# Side-chain replacements in an antibody Fv modelled against a Novosphingobium peptidyl-prolyl cis-trans isomerase

Target isomerase: MMPGNAGRLAALVLAAAVSLGAAPASTAPAAPSPAAASVAPKVRVETLTPGTGEKPPEHSYVLINYKGMLPDGTVFDENQKMPMALDEVVPGFALGLVQMQRGGKYKLTIPPELGYGAQASGPIPANATLVFEIDLLDFKTPDEIAVMQQMHDQQLQGQQAPAPAPQPGQ

Starting Fv, with heavy (HC) and light (LC) chains each numbered sequentially: VH: EVQLVESGGGLVQPGGSLRLSCAASGFNFDGASMSWVRQAPGKGPEWVANIRYWSGSTHYVDSVKGRFTISRDNAKNSLYLQMNSLRAEDTAVYYCARSYLITHPLDYWGQGTLVTVSS VL: DIQMTQSPSSLSASVGDRVTVTCRASEFILYHLNWYQQKPGKAPKVLIYAIDKLESGVPSRFSGSGSGTDFTLTISSLQPEDFATYYCQQDKNGRATFGQGTKLEIK

A model of the two together, with the target as the first chain:
Amino acid sequence: MMPGNAGRLAALVLAAAVSLGAAPASTAPAAPSPAAASVAPKVRVETLTPGTGEKPPEHSYVLINYKGMLPDGTVFDENQKMPMALDEVVPGFALGLVQMQRGGKYKLTIPPELGYGAQASGPIPANATLVFEIDLLDFKTPDEIAVMQQMHDQQLQGQQAPAPAPQPGQ
Amino acid sequence: EVQLVESGGGLVQPGGSLRLSCAASGFNFDGASMSWVRQAPGKGPEWVANIRYWSGSTHYVDSVKGRFTISRDNAKNSLYLQMNSLRAEDTAVYYCARSYLITHPLDYWGQGTLVTVSS
Amino acid sequence: DIQMTQSPSSLSASVGDRVTVTCRASEFILYHLNWYQQKPGKAPKVLIYAIDKLESGVPSRFSGSGSGTDFTLTISSLQPEDFATYYCQQDKNGRATFGQGTKLEIK
Repeated sequence: MMPGNAGRLAALVLAAAVSLGAAPASTAPAAPSPAAASVAPKVRVETLTPGTGEKPPEHSYVLINYKGMLPDGTVFDENQKMPMALDEVVPGFALGLVQMQRGGKYKLTIPPELGYGAQASGPIPANATLVFEIDLLDFKTPDEIAVMQQMHDQQLQGQQAPAPAPQPGQ
Repeated sequence: EVQLVESGGGLVQPGGSLRLSCAASGFNFDGASMSWVRQAPGKGPEWVANIRYWSGSTHYVDSVKGRFTISRDNAKNSLYLQMNSLRAEDTAVYYCARSYLITHPLDYWGQGTLVTVSS
Repeated sequence: DIQMTQSPSSLSASVGDRVTVTCRASEFILYHLNWYQQKPGKAPKVLIYAIDKLESGVPSRFSGSGSGTDFTLTISSLQPEDFATYYCQQDKNGRATFGQGTKLEIK
């Protein structure tokens, strides 16, 4: 699906925008703006219902319910039982999901720099903070995915044995 | 609302070159991964290339590697396909298509532009 | 290089019939399976993504199922506007492959 964040925080024109906002007025030796004081933008994860056990490591696949909203509660996207590769989602989503536990429900707040950025995006206005309610239903680690692949390949080899051989092998 | 408009197709001789363009509007182009998909007459679609929005990484079907180059200009909301060393088997309608938001596949396709490669 | 094989290549059915189309991937593709509908002279249109998720605006008579390498598109009650060619498509690892298509003809 969608690739993850590959340092596209350089398109963090947002930092440049903050700099531009400071530069015109700033013959003053301004204290850094609050955004500038936060060197790396972060997502905020609030636990609504606790989960248990381990959190998804990077490169995992997750299975989630989600409702994506603007701060005013306007829903722009939602889905149930949606599988996702963490490597293929917007960076803010991946940064949030790795903090969640299986079975939990969370509220994830993504700043624009880690979401869809300065430009409007269909139902998402420019510079939008995004709010997601997420149920983390399950996840599979890279090692678990590799095992699933191996088990399936063994089944496929058995099904692809020379047909119509008197008895399909295992 | 969402629009993808391809252009630059036409008739070209084998070994020639063409540059396809796709003008995008109605969505945040910067946040979309883009693909070219072609369809030869009487055949199914064949994915040709994509370019991911966050990394700029590109992928190509093997039959076009070294001959085709996908690129994008986010300031112009435009996607391009430079096609060099064209062959008869490259004859097809070429579609521009997007992958948008968290989970959608190629969820919007343009109307296509015809490329004909013949002597 | 993941190959997608559809069955059948063509199918005739009557309005109201339940129709199934199958798709087999040459290797394990997890959830990376989409279904498209294409009518003559038009670009393909996504119907189903991630195996079983219905695209917005697509009628609920369409459904997807399957896992691993074996997938099925079902139309529960065929309508006249469903005359089209249907394609499965994998998109694992950022590369895409379409099946050869199933042409659905209405008797």

All structures and binding changes described here were computed, and none was measured in the laboratory.

## 1. HC G26N/LC Y31V/LC K53A

All told, this variant was predicted to bind much more weakly than the starting design. LC Y31 in CDR-L1 had rested against target Y61, P83 and M84 and hydrogen-bonded to the A85 backbone. LC K53 in CDR-L2 had lain against target M82 and bonded to the Q80 and K81 backbone, whereas HC G26 only grazed target G122. Shortening both LC side chains plausibly removed that support, but the variant could not be placed reliably and no single replacement could be blamed.

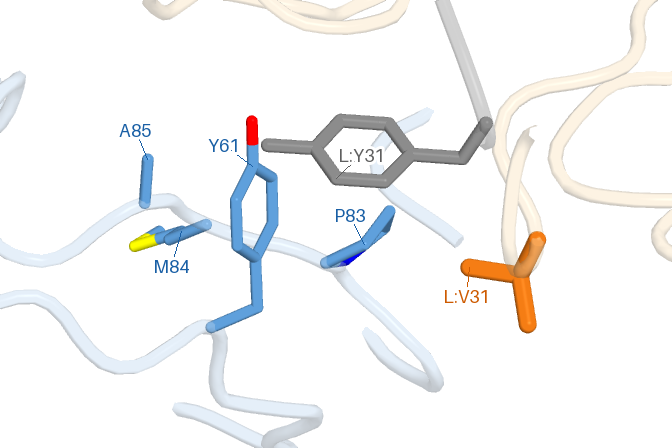
LC Y31V is shown near target Y61, P83, M84 and A85, with the old side chain gray, the new one orange and target residues blue. In every panel, a dashed line is a polar contact in that particular model; the text counts only contacts that most of the models share.

## 2. HC I102N

Relative to the working design, still the starting sequence, predicted binding deteriorated with HC I102N. The CDR-H3 isoleucine had packed against target M84, F93 and F132. A polar amide probably suited that hydrophobic patch less well in this background, although the new pose was uncertain.

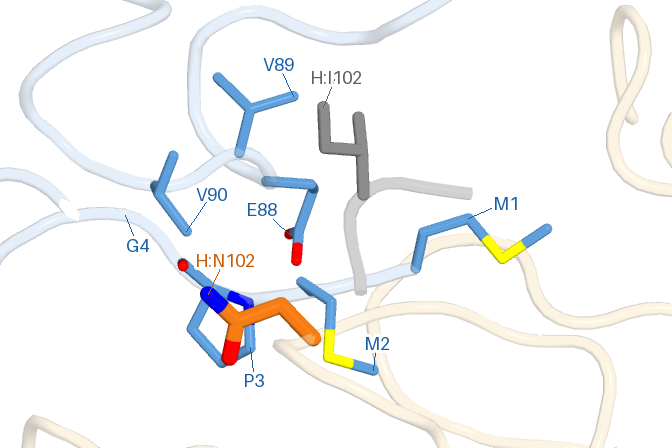
HC I102N is overlaid on the earlier pose near target M1–G4 and E88–V90.

## 3. HC unchanged, LC L30D

The binder with LC L30D was predicted to underperform the working design by a wide margin. This CDR-L1 leucine had lain against target Y61 and I145. No dependable pose emerged, but the cost of placing a carboxylate against nonpolar side chains offered a likely explanation.

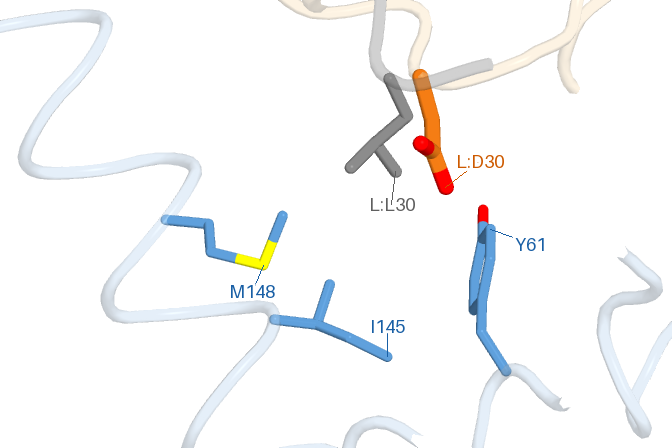
LC L30D is shown with target Y61, I145 and M148.

## 4. LC N34T

The LC N34T variant was expected to bind more weakly than the working design. The CDR-L1 asparagine had made no persistent target contact, and the variant's placement was uncertain, so the contacts did not explain the decline.

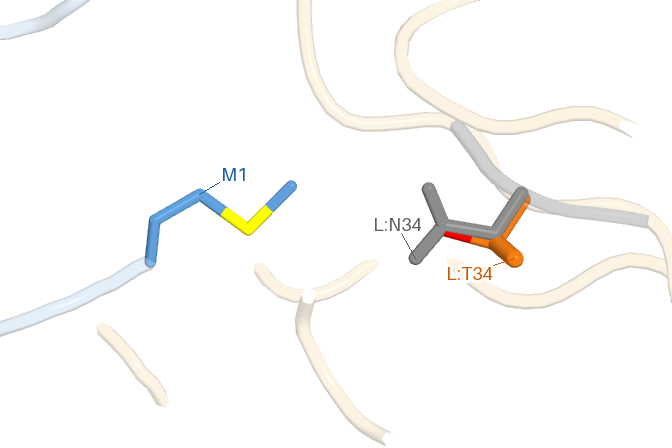
LC N34T is overlaid on the earlier pose near target M1.

## 5. HC H104R

With HC H104R, predicted binding improved, and the variant became the working design. The CDR-H3 histidine had lacked a stable partner, whereas the longer, positively charged arginine formed a salt bridge with target D77. The pose also moved: HC Y53 met target Y116, HC W54 met target V90 and HC L101 met target F76. Meanwhile, HC N28 lost its hydrogen bond to the target Y116 backbone, and HC R52 its salt bridge with target E88. The gain probably reflected the new charge pair together with this repacking.

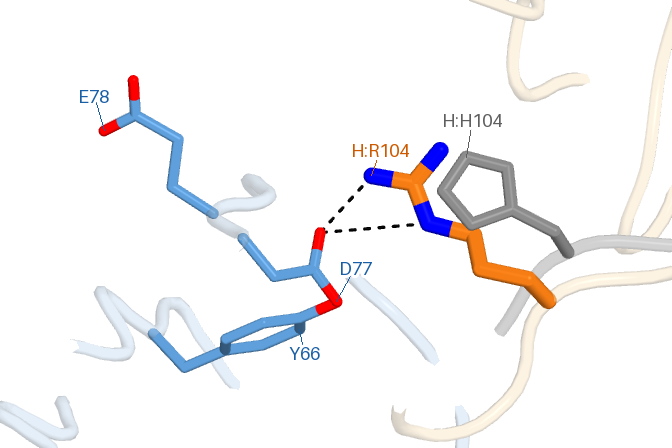
HC H104R is shown with target Y66, D77 and E78.

## 6. HC I51S

The binder with HC I51S fell far below the working design in predicted binding and had no reliable pose. This CDR-H2 isoleucine had not consistently touched the target. A small polar serine may have undermined the loop's internal packing, though the contacts offered no evidence.

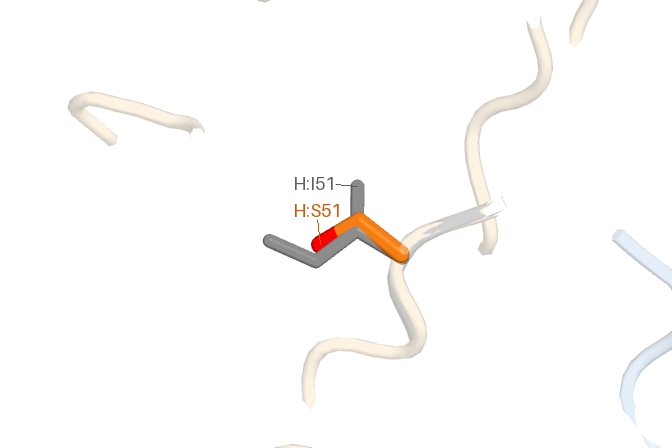
HC I51S is overlaid on the earlier pose, with no target residue close enough to draw.

## 7. HC R52L/LC Y31F/LC A50M

Overall, this variant was predicted to bind much more weakly than the working design. HC R52 had no regular partner at this stage. Phenylalanine kept the LC Y31 ring that met target Y61, P83 and M84 but lacked its hydroxyl, a possible source of the bond to the A85 backbone. Methionine may have crowded target P83, against which LC A50 in CDR-L2 had fitted. The pose was too uncertain to distinguish these effects.

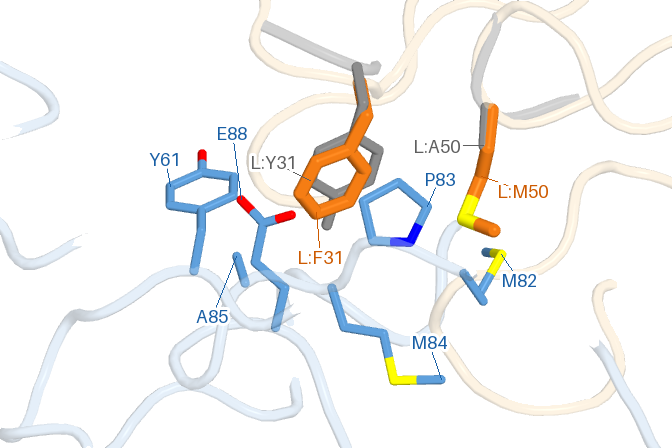
LC Y31F/LC A50M is overlaid on the earlier pose near target Y61, M82–A85 and E88.

## 8. HC L101Q

Compared with the working design, modelled binding deteriorated with HC L101Q. The CDR-H3 leucine had packed against target F76, D77 and Y116, while glutamine only brushed D77. In the altered pose, HC T103 gained target M82, but HC Y53 left target Y116 and HC I102 left target Y66 and F93. Leucine therefore seemed to support a wider hydrophobic contact in this background.

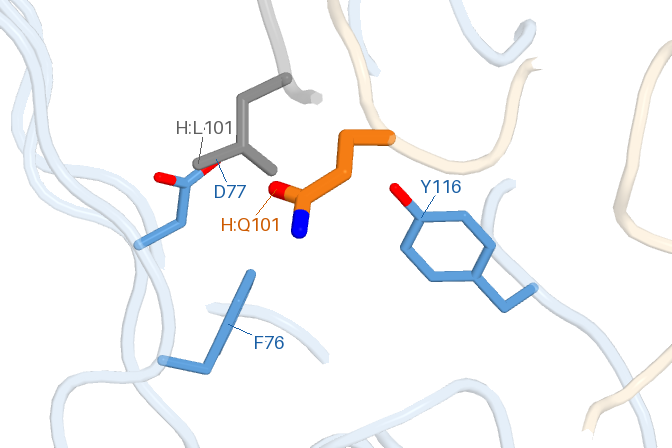
HC L101Q is shown with target F76, D77 and Y116.

## 9. HC F27L/HC N50K/HC R52L

This binder was expected to underperform the working design severely. None of the original residues, in CDR-H1 and CDR-H2, had held a lasting target contact, and the variant could not be positioned with confidence. The contacts left the loss unexplained.

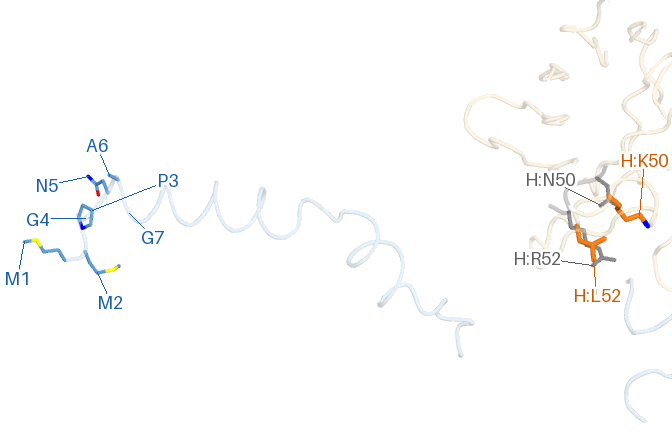
HC N50K/HC R52L is shown near target M1–G7.

## 10. HC Y53W/HC S99I/HC L101R

Taken together, these replacements were predicted to weaken binding relative to the working design. HC Y53 in CDR-H2 had rested on target V90 and Y116, and HC L101 on target F76, D77 and Y116, while HC S99 in CDR-H3 had no steady partner. After the pose shifted, none of the new side chains engaged the target consistently. Lost packing around target Y116 was a plausible cause, though no replacement was isolated.

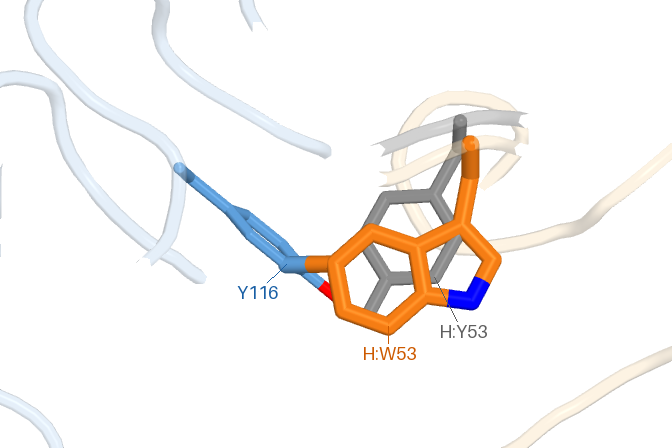
HC Y53W is shown near target Y116, with the old binder overlaid on the new pose.

## 11. HC G31T/HC Y53W/LC H32F

Predicted binding improved greatly with this combination, which became the working design. In CDR-H1, HC G31 had only skimmed target Y116, whereas threonine packed against Y116 and S121 and hydrogen-bonded to S121. HC W53 retained the tyrosine's contacts with target V90 and Y116. In CDR-L1, LC F32 exchanged the histidine's hydrogen bonds to target Y61 and E88 for packing across Y61, P83, M84 and A85, a largely nonpolar surface suited to a phenyl ring.

As the pose adjusted, HC R52 regained target E88 and bonded to the D87 backbone, and HC N28 bonded to the target A120 backbone. Contacts were lost between HC L101 and target F76, HC I102 and target F93, and LC Y31 and target Y61. The gain could be assigned only to the combination.

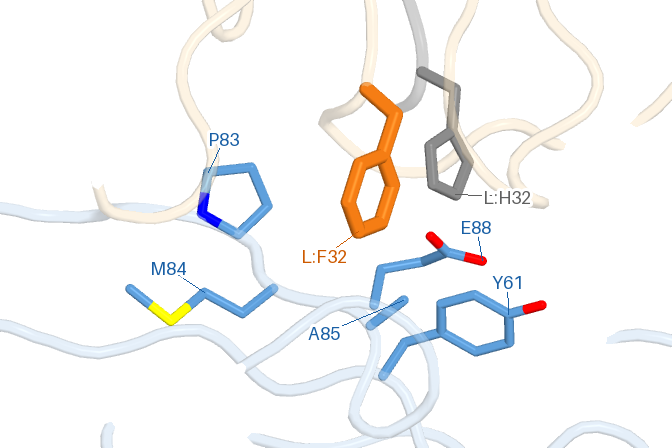
LC H32F is shown with target Y61, P83, M84, A85 and E88.

## 12. HC D30S/HC L101Q/HC I102N

This binder roughly matched the working design in predicted binding and was not retained. HC S30 in CDR-H1 hydrogen-bonded to target Q119, against which aspartate had packed. HC L101 had by now only grazed target Y116, and glutamine instead met target A11 and L14. HC N102 gave up the isoleucine's packing on target M84 and F132 and scarcely reached E88. In the shifted pose, HC R104 traded its bridge to target D77 for contact with M82. HC L101Q and HC I102N had each been unfavorable alone, so the new background or compensating contacts may have absorbed their cost.

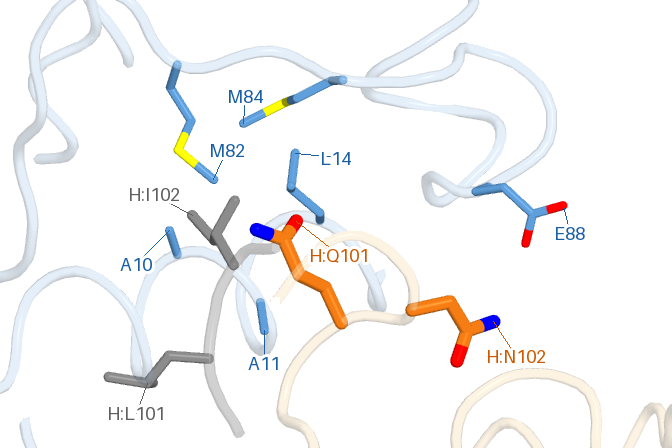
HC L101Q/HC I102N is shown near target A10, A11, L14, M82, M84 and E88, with the old binder overlaid on the new pose.

## 13. HC Y100W/LC F28G/LC Y49W

On balance, this variant was predicted to bind far more weakly than the working design. In CDR-H3, HC W100 lost the tyrosine's hydrogen bond to target S121. In CDR-L1, glycine kept neither the packing of LC F28 on target M148 and H152 nor its backbone bond to Q149. The framework residue LC W49 still met target M82 but lost the tyrosine's bond to N79. The pose moved, and any of these losses could have contributed.

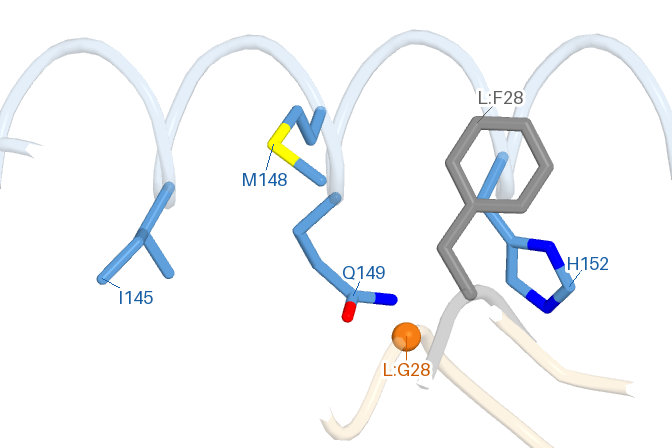
LC F28G is shown with target I145, M148, Q149 and H152.

## 14. LC I51A

Predicted binding persisted essentially unchanged with LC I51A, and the working design was kept. Neither side chain at this CDR-L2 position engaged the target steadily. A change of pose gave LC K53 a bond to the target K81 backbone and cost HC R52 its bond to the target D87 backbone, effects that may have balanced.

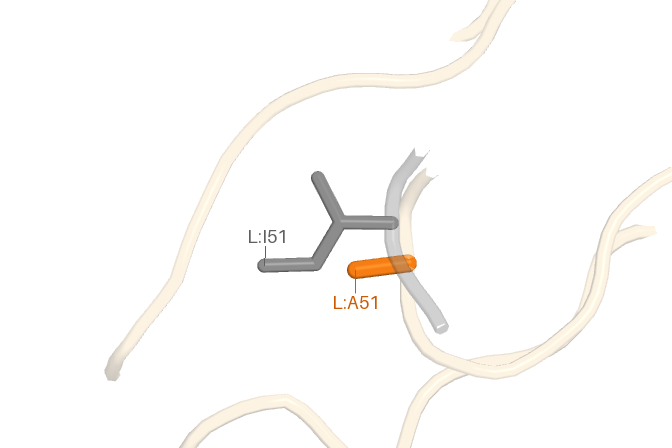
LC I51A is shown with no target residue close enough to draw.

## 15. LC F32L

The binder with LC F32L was predicted to underperform the working design by a large margin. Leucine kept target Y61 but relinquished P83, M84 and A85. As the pose changed, HC W54 left target P91, HC I102 left target F132 and HC R104 lost target D77, despite new contacts with target A15 and K81. Hydrophobicity alone thus seemed insufficient, and the broad, flat ring probably helped to seat the whole Fv.

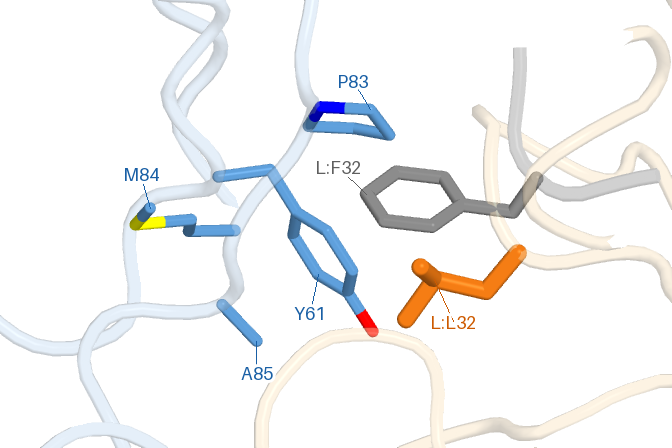
LC F32L is shown with target Y61, P83, M84 and A85.

## 16. HC R52K/HC Y100L/HC L101H

All told, this variant was expected to bind about as well as the working design, which remained in place. HC K52 preserved the salt bridge with target E88 but not the bond to the D87 backbone. HC L100 lost the tyrosine's bond to target S121, while HC H101 hydrogen-bonded to target Y116, which leucine had barely reached. HC I102 left target F132 as the pose moved. The retained charge and new bond may have offset the losses.

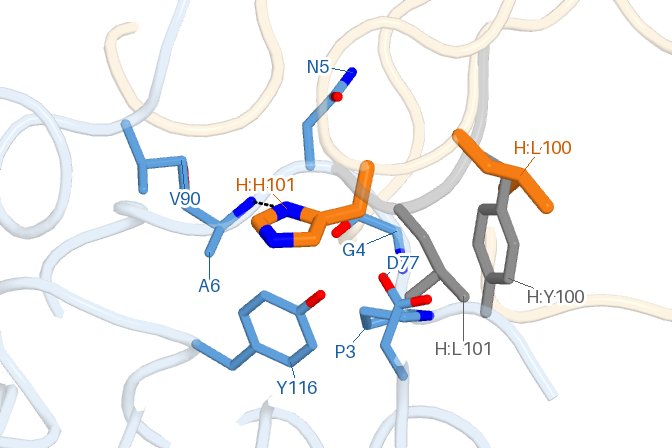
HC Y100L/HC L101H is shown with target P3–A6, D77, V90 and Y116.

## The resulting design and the target's preferences

Design 11 was the best overall, carrying HC G31T/HC Y53W/HC H104R/LC H32F. Its interface was modelled with confidence, and its predicted binding far exceeded that of the starting Fv.

Final sequence: VH: EVQLVESGGGLVQPGGSLRLSCAASGFNFDTASMSWVRQAPGKGPEWVANIRWWSGSTHYVDSVKGRFTISRDNAKNSLYLQMNSLRAEDTAVYYCARSYLITRPLDYWGQGTLVTVSS VL: DIQMTQSPSSLSASVGDRVTVTCRASEFILYFLNWYQQKPGKAPKVLIYAIDKLESGVPSRFSGSGSGTDFTLTISSLQPEDFATYYCQQDKNGRATFGQGTKLEIK

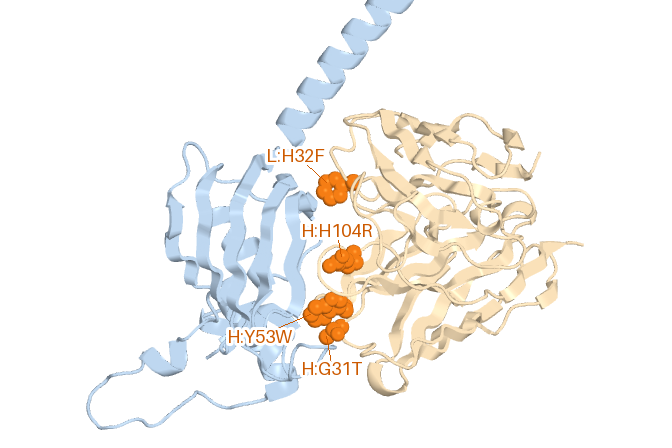
The final complex is shown with the target pale blue, the binder pale orange and the side chains differing from the start as orange spheres.

The predictions most clearly favored phenylalanine at LC 32, covering target Y61 and P83–A85, leucine at LC 30 against target Y61 and I145, and arginine at HC 104 near target D77. Less directly, they favored threonine at HC 31 and an aromatic ring at HC 53 around target V90, Y116 and S121, with a positive residue at HC 52 facing target E88. LC F28, Y31, Y49 and K53 also carried the modelled interface, although they were replaced only in combinations.

Hydrophobic residues at HC 101 and 102 were preferred in earlier backgrounds, but polar ones were later tolerated in combination, as was the loss of HC Y100. The predictions argued against aspartate at LC 30, leucine at LC 32, and the assumption that residues without target contacts were free to change: LC I51 tolerated alanine, but HC I51S and LC N34T both weakened predicted binding.